# Substitutions in a minibinder against an Acidobacteriota protein-tyrosine-phosphatase

Target, a protein-tyrosine-phosphatase from Acidobacteriota: MKVLFVCSGNICRSPMAAEYFRQRAPGAGLSHVVVGSAGLLGIDDAPASLESVRAMREIGIDLDAHRSTGLTARELRSSDLVVVMTDDHVDEITARFEGSIAELHKLRAFEKGSQPSTVAPDLDDPIGRSESFYQKQIPILSRCVDHLFLYLKYDDRRI

Starting binder: QDDDEFDDDDGRSDRERMRENLKFLFKYLERFLRRRGRYDERLIREYREYFESPGDYDYARRLLQEYILRLILSQ

Predicted complex (target, then binder):
């Protein structure tokens, strides 16, 4: 089972979600799930933003080792679940990558519970926003990933 | 041989993929600059014309990616 988080730059939203997932998945009984992240802009080897590193450190999660990677067709095809941040991301993946994606959801589809909503808000790009904007995103992101853990546990056919 | 793989992904298709990639990158840059109040309509129109038909697509792509990255990291 492989989960892939995707945003535009792979510098803020998707690294935060992926590392939260990686660090907390063992405690949720999901240590066998492989997690990664990638960006639609195709930017490689960039660190996570300083704001993202600081925000995640406040909840005990270290992003210092993160290096960005561009989304490839190979990584997309090898993923069982792809989690994006915005409708624009859904549209771009669908337009750019031919073939079926096994399962695709926006992160905030999990905000209200373990069953993904068919209509959900975007997780807006925090780049260039205030520190308080990042701080407001962390609880949303954490709640969504926690509900995603429950979603994955309820569907034994995935695991 | 590698030539057979190129038939699945012919030269026209590669150029079109590169052009679409450049359009996505440039669209992201425009949105980024508008959100931050740094958008200059005339300057952006001139850059758009270049990036629609650059002489070297790989160079143009890397240049645009690097510029976007610097803007992101300078925040």
């Amino acid at each position: 089972m492989k989960v892939l988080f995707v945003c535009s730059g792979n510098i803020c939203r998707s690294p935060m979600a992926a590392e939260y997932f990686r660090q907390r998945a063992p405690g949720a009984g999901l240590s066998h799930v492989v997690v990664g992240s990638a960006g639609l802009l195709g930017i490689d080897d960039a660190p996570a933003s300083l704001e993202s590193v600081r925000a995640m450190r406040e909840i005990g999660i270290d992003l210092d080792a993160h290096r960005s990677t561009g989304l490839t067709a190979r990584e997309l095809r090898s993923s069982d679940l792809v989690v994006v941040m915005t409708d624009d991301h859904v549209d771009e993946i669908t337009a750019r990558f031919e073939g079926s994606i096994a399962e695709l959801h926006k992160l905030r589809a999990f905000e209200k519970g373990s069953q993904p909503s068919t209509v959900a808000p975007d997780l807006d790009d925090p780049i260039g926003r205030s520190e308080s904007f990042y701080q407001k995103q962390i609880p949303i992101l954490s709640r969504c990933v926690d509900h995603l853990f429950l979603y994955l546990k309820y569907d034994d056919r995935r695991i | 041989q590698d030539d057979d793989e190129f038939d699945d992904d012919d030269g026209r298709s590669d150029r079109e993929r590169m052009r679409e990639n450049l359009k996505f990158l440039f669209k992201y840059l425009e949105r980024f600059l508008r959100r931050r109040g740094r958008y200059d309509e005339r300057l952006i129109r001139e850059y758009r014309e270049y990036f629609e038909s650059p002489g070297d697509y790989d160079y143009a792509r890397r240049l645009l990616q690097e510029y976007i990255l610097r803007l992101i990291l300078s925040q």

All structures and binding outcomes described here were computed, and none came from experiment.

## Round 1: Glu20His

Glu20His, in the binder's first helix, raised predicted affinity and became the template. The glutamate had made no steady target contact, whereas histidine hydrogen-bonded to target Glu92 and packed against Ala95. Replacing a negative charge near an acidic residue with a hydrogen-bond donor probably helped. Binder Gln75 lost its contact with target Gly128.

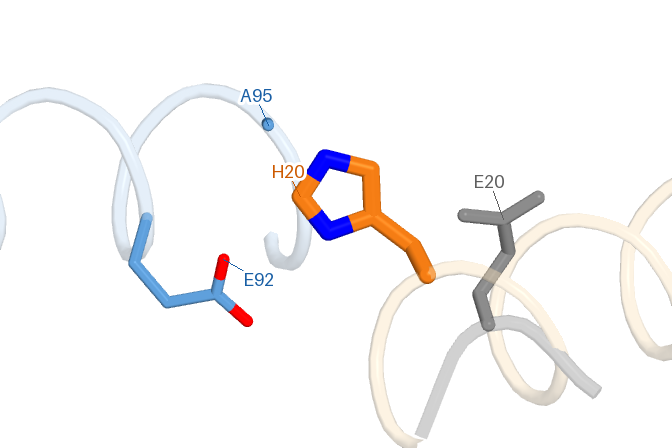
Glu20His beside target Glu92 and Ala95, with the old side chain in gray, the new one in orange and target residues in blue. Each close-up shows one of several predicted models, with close polar atoms joined by dashes; only those that persist from model to model count as bonds in the text.

## Round 2: Tyr57Met/Leu73Tyr

With Tyr57Met/Leu73Tyr, both in the third helix, predicted binding was stronger, and the pair was carried forward. Neither original residue, nor Met57, contacted the target steadily. Tyr73 lay against target Ile11, Ala46 and Pro47 and hydrogen-bonded to the Pro47 backbone, making it the likelier contributor, although it was not tested alone. Binder Arg17 gained packing on target Arg96 and Phe97, while His20 exchanged its Glu92 bond for packing on Arg96.

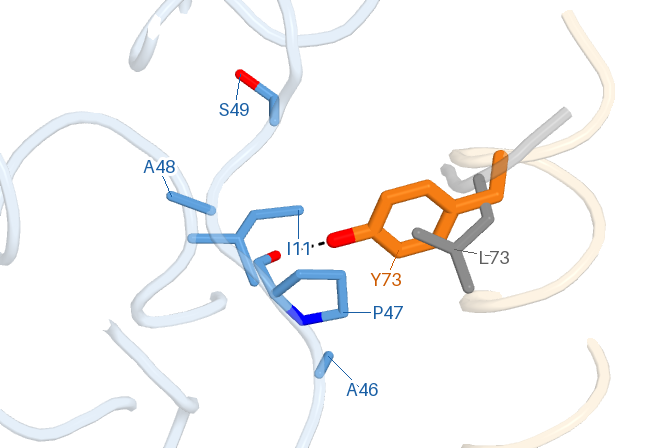
Leu73Tyr with target Ile11 and Ala46 through Ser49.

## Round 3: Phe6Trp/Arg31Leu

Predicted affinity fell with Phe6Trp/Arg31Leu, and the template was retained. In the binder's N-terminal loop, Trp6 lost the contact Phe6 had made with target Arg74. In the first helix, Leu31 could not replace the arginine's salt bridge to target Asp88 and only grazed Asp125. Binder Tyr28 also lost its hydrogen bond to Asp125. These polar losses may have outweighed new contacts by binder Arg12, Tyr28 and Arg35.

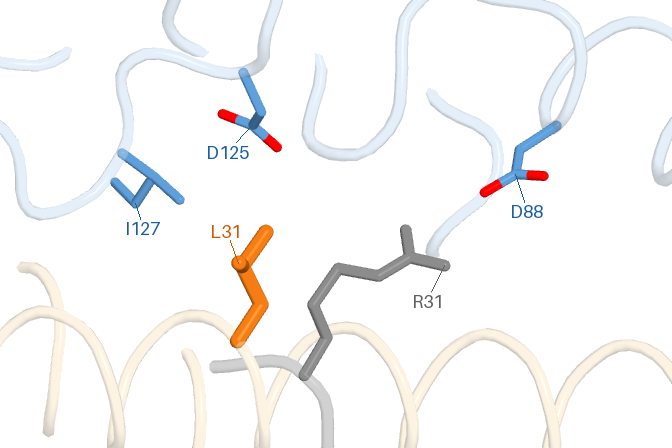
Arg31Leu with target Asp88, Asp125 and Ile127.

## Round 4: Tyr73His

Tyr73His left predicted affinity essentially unchanged and was not adopted. Histidine kept none of the tyrosine's steady contacts with target Ile11, Ala46 and Pro47, while binder Arg12 gained packing on target Glu98. The contacts did not readily explain this tolerance, which suggested that the tyrosine's particular interactions were dispensable.

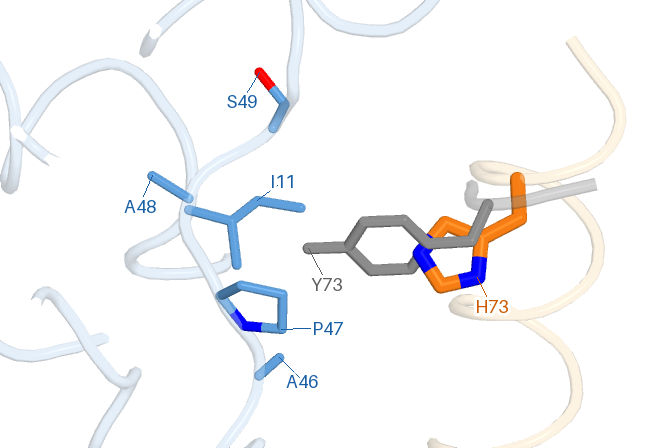
Tyr73His with target Ile11 and Ala46 through Ser49.

## Round 5: Asp14Ile/Lys27Arg/Arg36Ile

Asp14Ile/Lys27Arg/Arg36Ile, all in the first helix, made little difference to predicted binding, so the template stood. Position 14 had no steady target contact in either form, and Ile36 merely brushed target Gly128. Arg27 gave up the lysine's salt bridge to target Asp88 and scarcely reached Glu92. A new salt bridge from binder Arg35 to target Asp125 may have compensated.

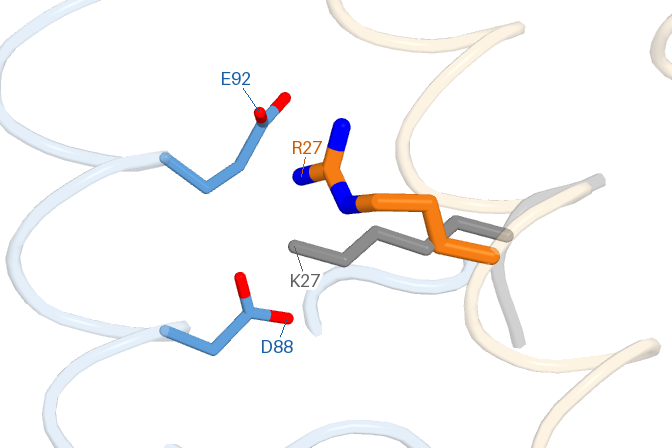
Lys27Arg with target Asp88 and Glu92.

## Round 6: Phe6Val/Asp8Glu

Predicted affinity held steady with Phe6Val/Asp8Glu, which was set aside. Valine lost the packing on target Arg74, and neither acidic residue at binder position 8 engaged the target. The Phe6 contact thus seemed unimportant, pointing to Arg31Leu as the likelier liability in round 3.

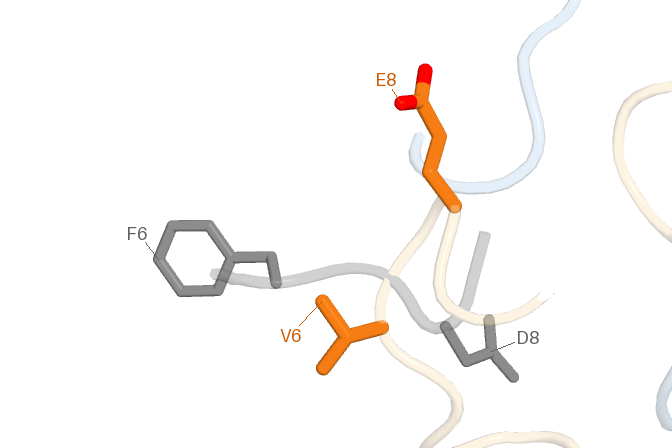
Asp8Glu and Phe6Val, with the old binder laid onto the new pose and no target residue close enough to draw.

## Round 7: Phe24Trp/Gln75Met

Phe24Trp/Gln75Met sharply decreased predicted affinity and was discarded. In the first helix, Trp24 kept the phenylalanine's contacts with target Ser8, Leu40, Leu41 and Glu92 and added packing and a hydrogen bond to Asp88. At the C-terminus, Met75 packed on target Ile127 and Gly128, which glutamine had only skimmed. Binder His20 shifted from target Arg96 back to Glu92. These contacts did not account for the decline; the larger indole may have crowded its site, but the two substitutions were not separated.

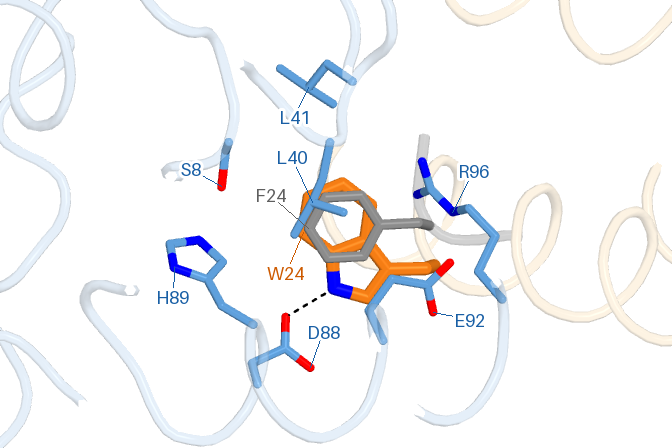
Phe24Trp among target Ser8, Leu40, Leu41, Asp88, His89, Glu92 and Arg96.

## Round 8: Asn21Trp

Predicted affinity increased with Asn21Trp, giving a new template. This first-helix asparagine had packed only on target Arg96. Tryptophan kept that contact, added packing on Leu41 and Gly42, and hydrogen-bonded to the backbone of Leu40 and Leu41. A ring bearing an NH donor appeared well suited to this target loop, which offers both nonpolar surface and accessible backbone. Binder Ile72 lost contact with target Ile11.

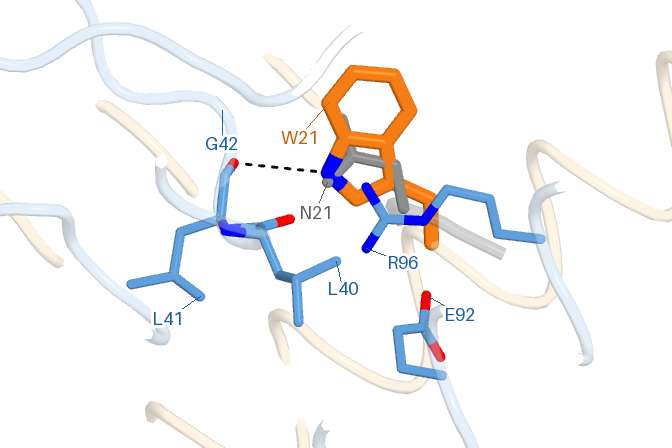
Asn21Trp with target Leu40, Leu41, Gly42, Glu92 and Arg96.

## Round 9: Glu5Ile/Leu63Glu

Glu5Ile/Leu63Glu produced no appreciable change in predicted binding and was not kept. Neither position, in the N-terminal loop and third helix respectively, contacted the target steadily before or after. Binder Arg35 gained a hydrogen bond to the target Asp125 backbone and Ile72 regained target Ile11, without evident benefit.

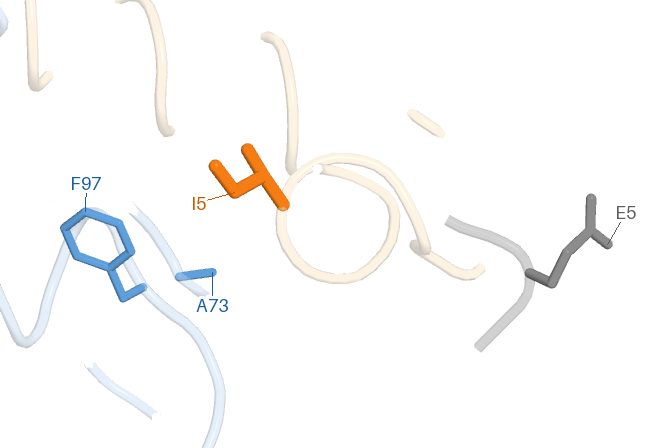
Glu5Ile with target Ala73 and Phe97, the old binder laid onto the new pose.

## Round 10: Trp21His/Leu25Met/Tyr28Ser

Predicted binding was weaker with Trp21His/Leu25Met/Tyr28Ser, leaving the template in place. His21 preserved the tryptophan's contacts except with target Gly42, and Met25 packed on target Leu41 as leucine had. The largest local loss was at position 28, where tyrosine had packed on target Ser8, Leu41 and Asp125 and hydrogen-bonded to Asp125. Serine, presumably too short to span this site, made only marginal contact with Leu41. Binder Gln65 also lost its hydrogen bonds to the target Leu41 and Gly42 backbone.

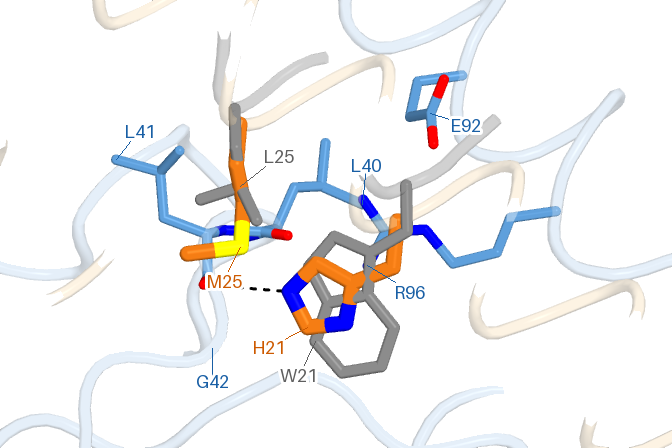
Trp21His and Leu25Met with target Leu40, Leu41, Gly42, Glu92 and Arg96.

## Round 11: Trp21His/Phe32Leu

Predicted affinity rose with Trp21His/Phe32Leu, and this variant became the template. His21 again kept the backbone hydrogen bonds to target Leu40 and Leu41 and the packing on Leu41 and Arg96. Leu32, in the same helix, only grazed target Ile127, on which phenylalanine had packed. Binder Arg35 bonded to the target Asp125 backbone and Ile72 recovered target Ile11, but both changes had occurred in round 9 without benefit, so the gain remained unexplained. It did suggest that His21 had not been the main problem in round 10.

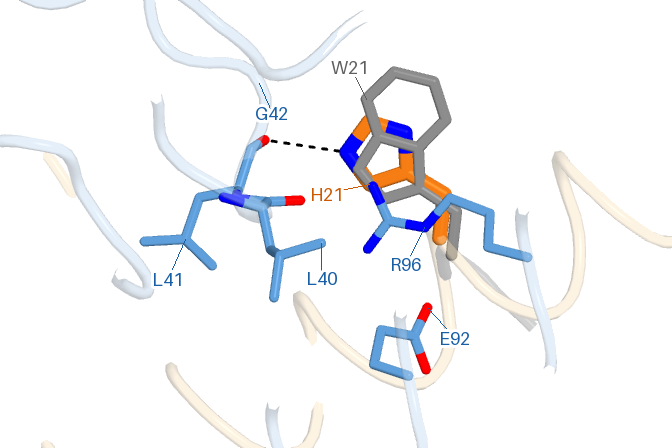
Trp21His with target Leu40, Leu41, Gly42, Glu92 and Arg96.

## Round 12: Met18His/Arg36Ile/Tyr73Phe

Met18His/Arg36Ile/Tyr73Phe strengthened predicted binding, and all three were carried forward. Position 18, in the first helix, made no steady target contact, and position 36 remained at the fringe of target Gly128. Phe73 gave up the tyrosine's hydrogen bond and Ala46 contact but packed on target Ile11, Pro47 and Ala48, a nonpolar patch plausibly suited to a plain ring. Binder Arg35 traded its backbone bond for a salt bridge with target Asp125. No single substitution could be credited.

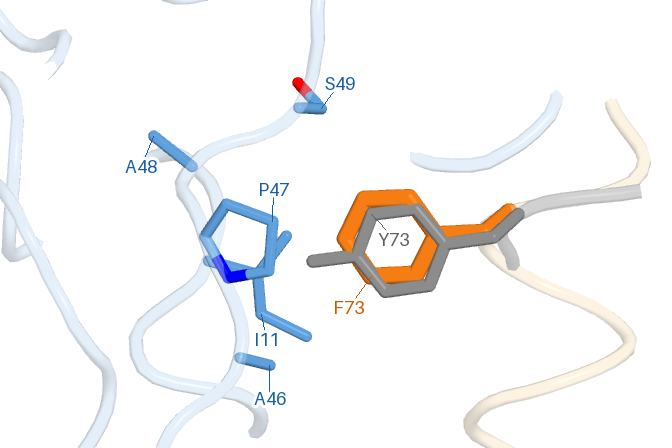
Tyr73Phe with target Ile11 and Ala46 through Ser49.

## Round 13: Ile68Val

After Ile68Val, in the third helix, predicted affinity was about the same, and isoleucine was retained. The shorter valine exchanged packing on target Leu41 for glancing contact with Leu41 and Ile43, while binder Phe73 gained target Ala46. Losing one methyl group here appeared tolerable.

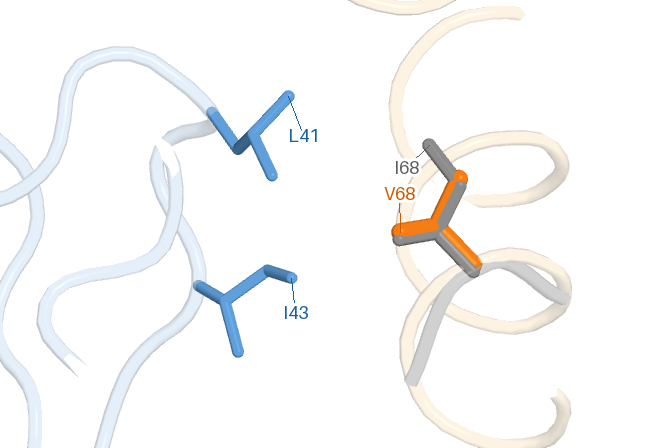
Ile68Val with target Leu41 and Ile43.

## Round 14: His21Tyr/Tyr28His/Arg31His

His21Tyr/Tyr28His/Arg31His lowered predicted affinity and was rejected. Tyr21 kept its packing and the bond to the target Leu41 backbone but lost the bond to Leu40. His28 retained only target Leu41, losing Ser8 and Asp125, and the shorter, mostly neutral His31 formed no salt bridge to target Asp88. New bonds from binder Arg17 to target Glu98 and His20 to Glu92 evidently did not compensate. As in rounds 3 and 10, the decline accompanied loss of the bond between binder Tyr28 and target Asp125.

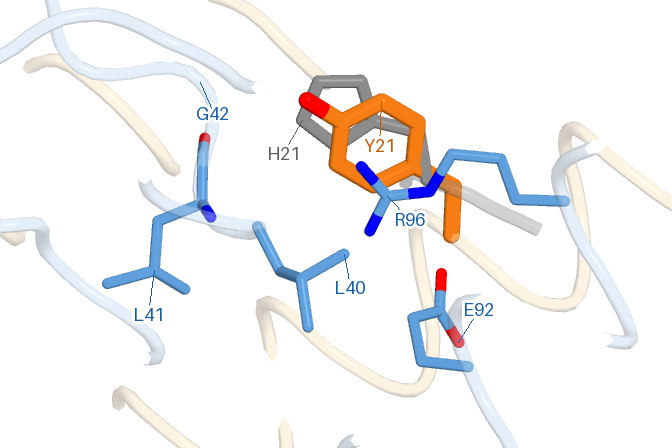
His21Tyr with target Leu40, Leu41, Gly42, Glu92 and Arg96.

## Round 15: Leu25Phe/Phe73Gly

Predicted binding was much weaker with Leu25Phe/Phe73Gly, so the template was unchanged. Phe25 still packed on target Leu41, whereas Gly73 lost all contact with target Ile11, Pro47 and Ala48. Binder Arg17 and His20 also left target Arg96, and His21 lost its bond to the Leu41 backbone. Since His73 had been tolerated without steady contacts, lost packing alone was an incomplete explanation. Glycine may have destabilized the helix end, or the bulkier Phe25 may have displaced the first helix.

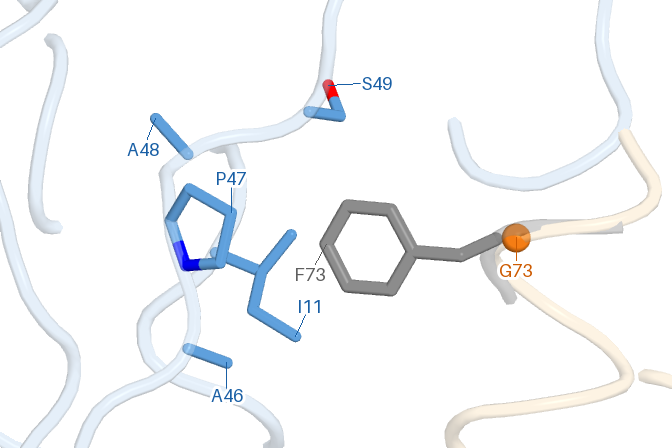
Phe73Gly with target Ile11 and Ala46 through Ser49.

## Round 16: Ser13Asn

Ser13Asn had no clear effect on predicted affinity and was not adopted. Early in the first helix, serine had hydrogen-bonded to target Glu98, which asparagine touched only lightly. This peripheral bond seemed to contribute little.

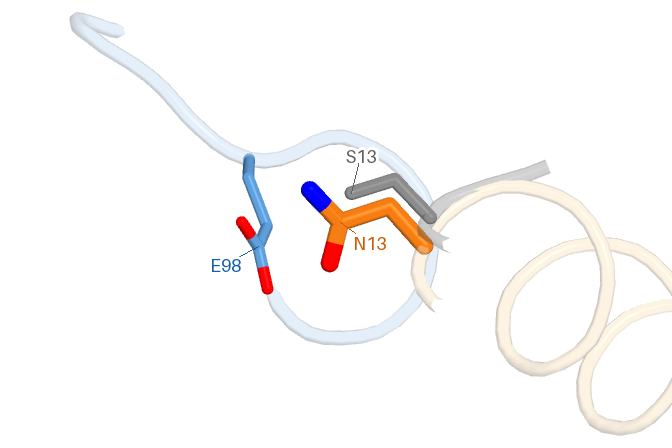
Ser13Asn with target Glu98.

## Round 17: Phe24Gln/Leu32Val/Ile72Glu

Predicted affinity fell steeply with Phe24Gln/Leu32Val/Ile72Glu, which was discarded. The complex could not be modelled reliably, so no new contacts could be assigned. In the template, Phe24 had packed on target Ser8, Leu40, Leu41 and Glu92, Ile72 in the third helix on Ile11 and Ile127, and Leu32 only marginally on Ile127. Placing polar side chains at two largely hydrophobic contacts was the probable cause, although the individual effects were unresolved.

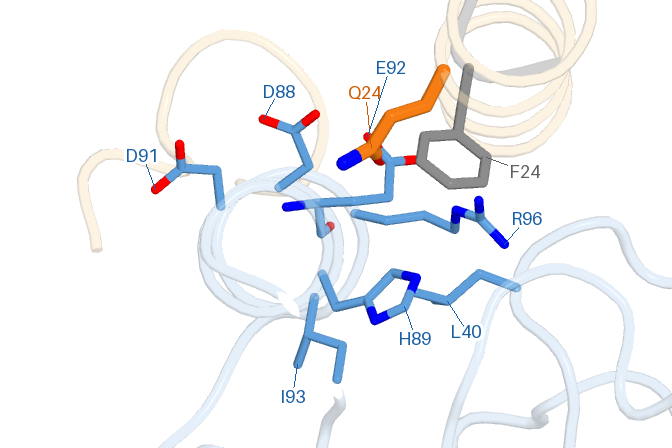
Phe24Gln, with the variant laid onto the earlier design's pose, near target Leu40, Asp88, His89, Asp91, Glu92, Ile93 and Arg96.

## Final design

The round 12 template was the best overall, with a confidently modelled interface and much stronger predicted binding than the starting binder. It carried Met18His/Glu20His/Asn21His/Phe32Leu/Arg36Ile/Tyr57Met/Leu73Phe.

Final binder: QDDDEFDDDDGRSDRERHRHHLKFLFKYLERLLRRIGRYDERLIREYREYFESPGDMDYARRLLQEYILRLIFSQ

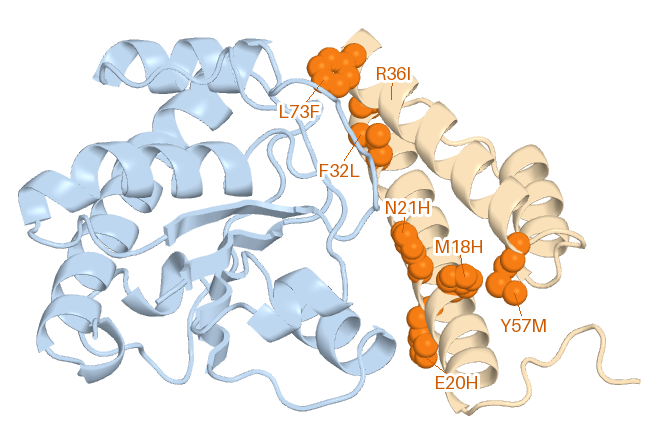
The final complex, with the target in pale blue, the binder in pale orange and side chains that differ from the start as orange spheres.

## What the predictions favor for this target

The predictions favored nonpolar packing around target Leu41 by binder Phe24, Leu25, Tyr28 and Ile68, with valine also tolerated at 68. Binder Ile72 and Phe73 covered a second patch formed by target Ile11, Ile127, Pro47 and Ala48. Ring side chains were accepted at 73, though no particular contact there proved essential.

Polar groups complemented this packing. A ring with an NH donor, histidine or tryptophan, suited binder position 21 at the target Leu40–Leu41 backbone, and Gln65 bonded to the same loop. Histidine was preferred to glutamate at binder position 20, beside target Glu92, Ala95 and Arg96. Target Asp125 was met by binder Tyr28 and Arg35, and Asp88 by Arg31, favoring long donors and positive charges on that side.

The predictions argued against shortening Tyr28, removing the charge at 31, enlarging Phe24, making positions 24 and 72 polar, and pairing Phe25 with Gly73. Each of these warnings came from combined substitutions, so individual blame remained inferred. Changes at binder positions 5, 8, 13, 14 and 63, outside the core of the interface, offered no predicted gain.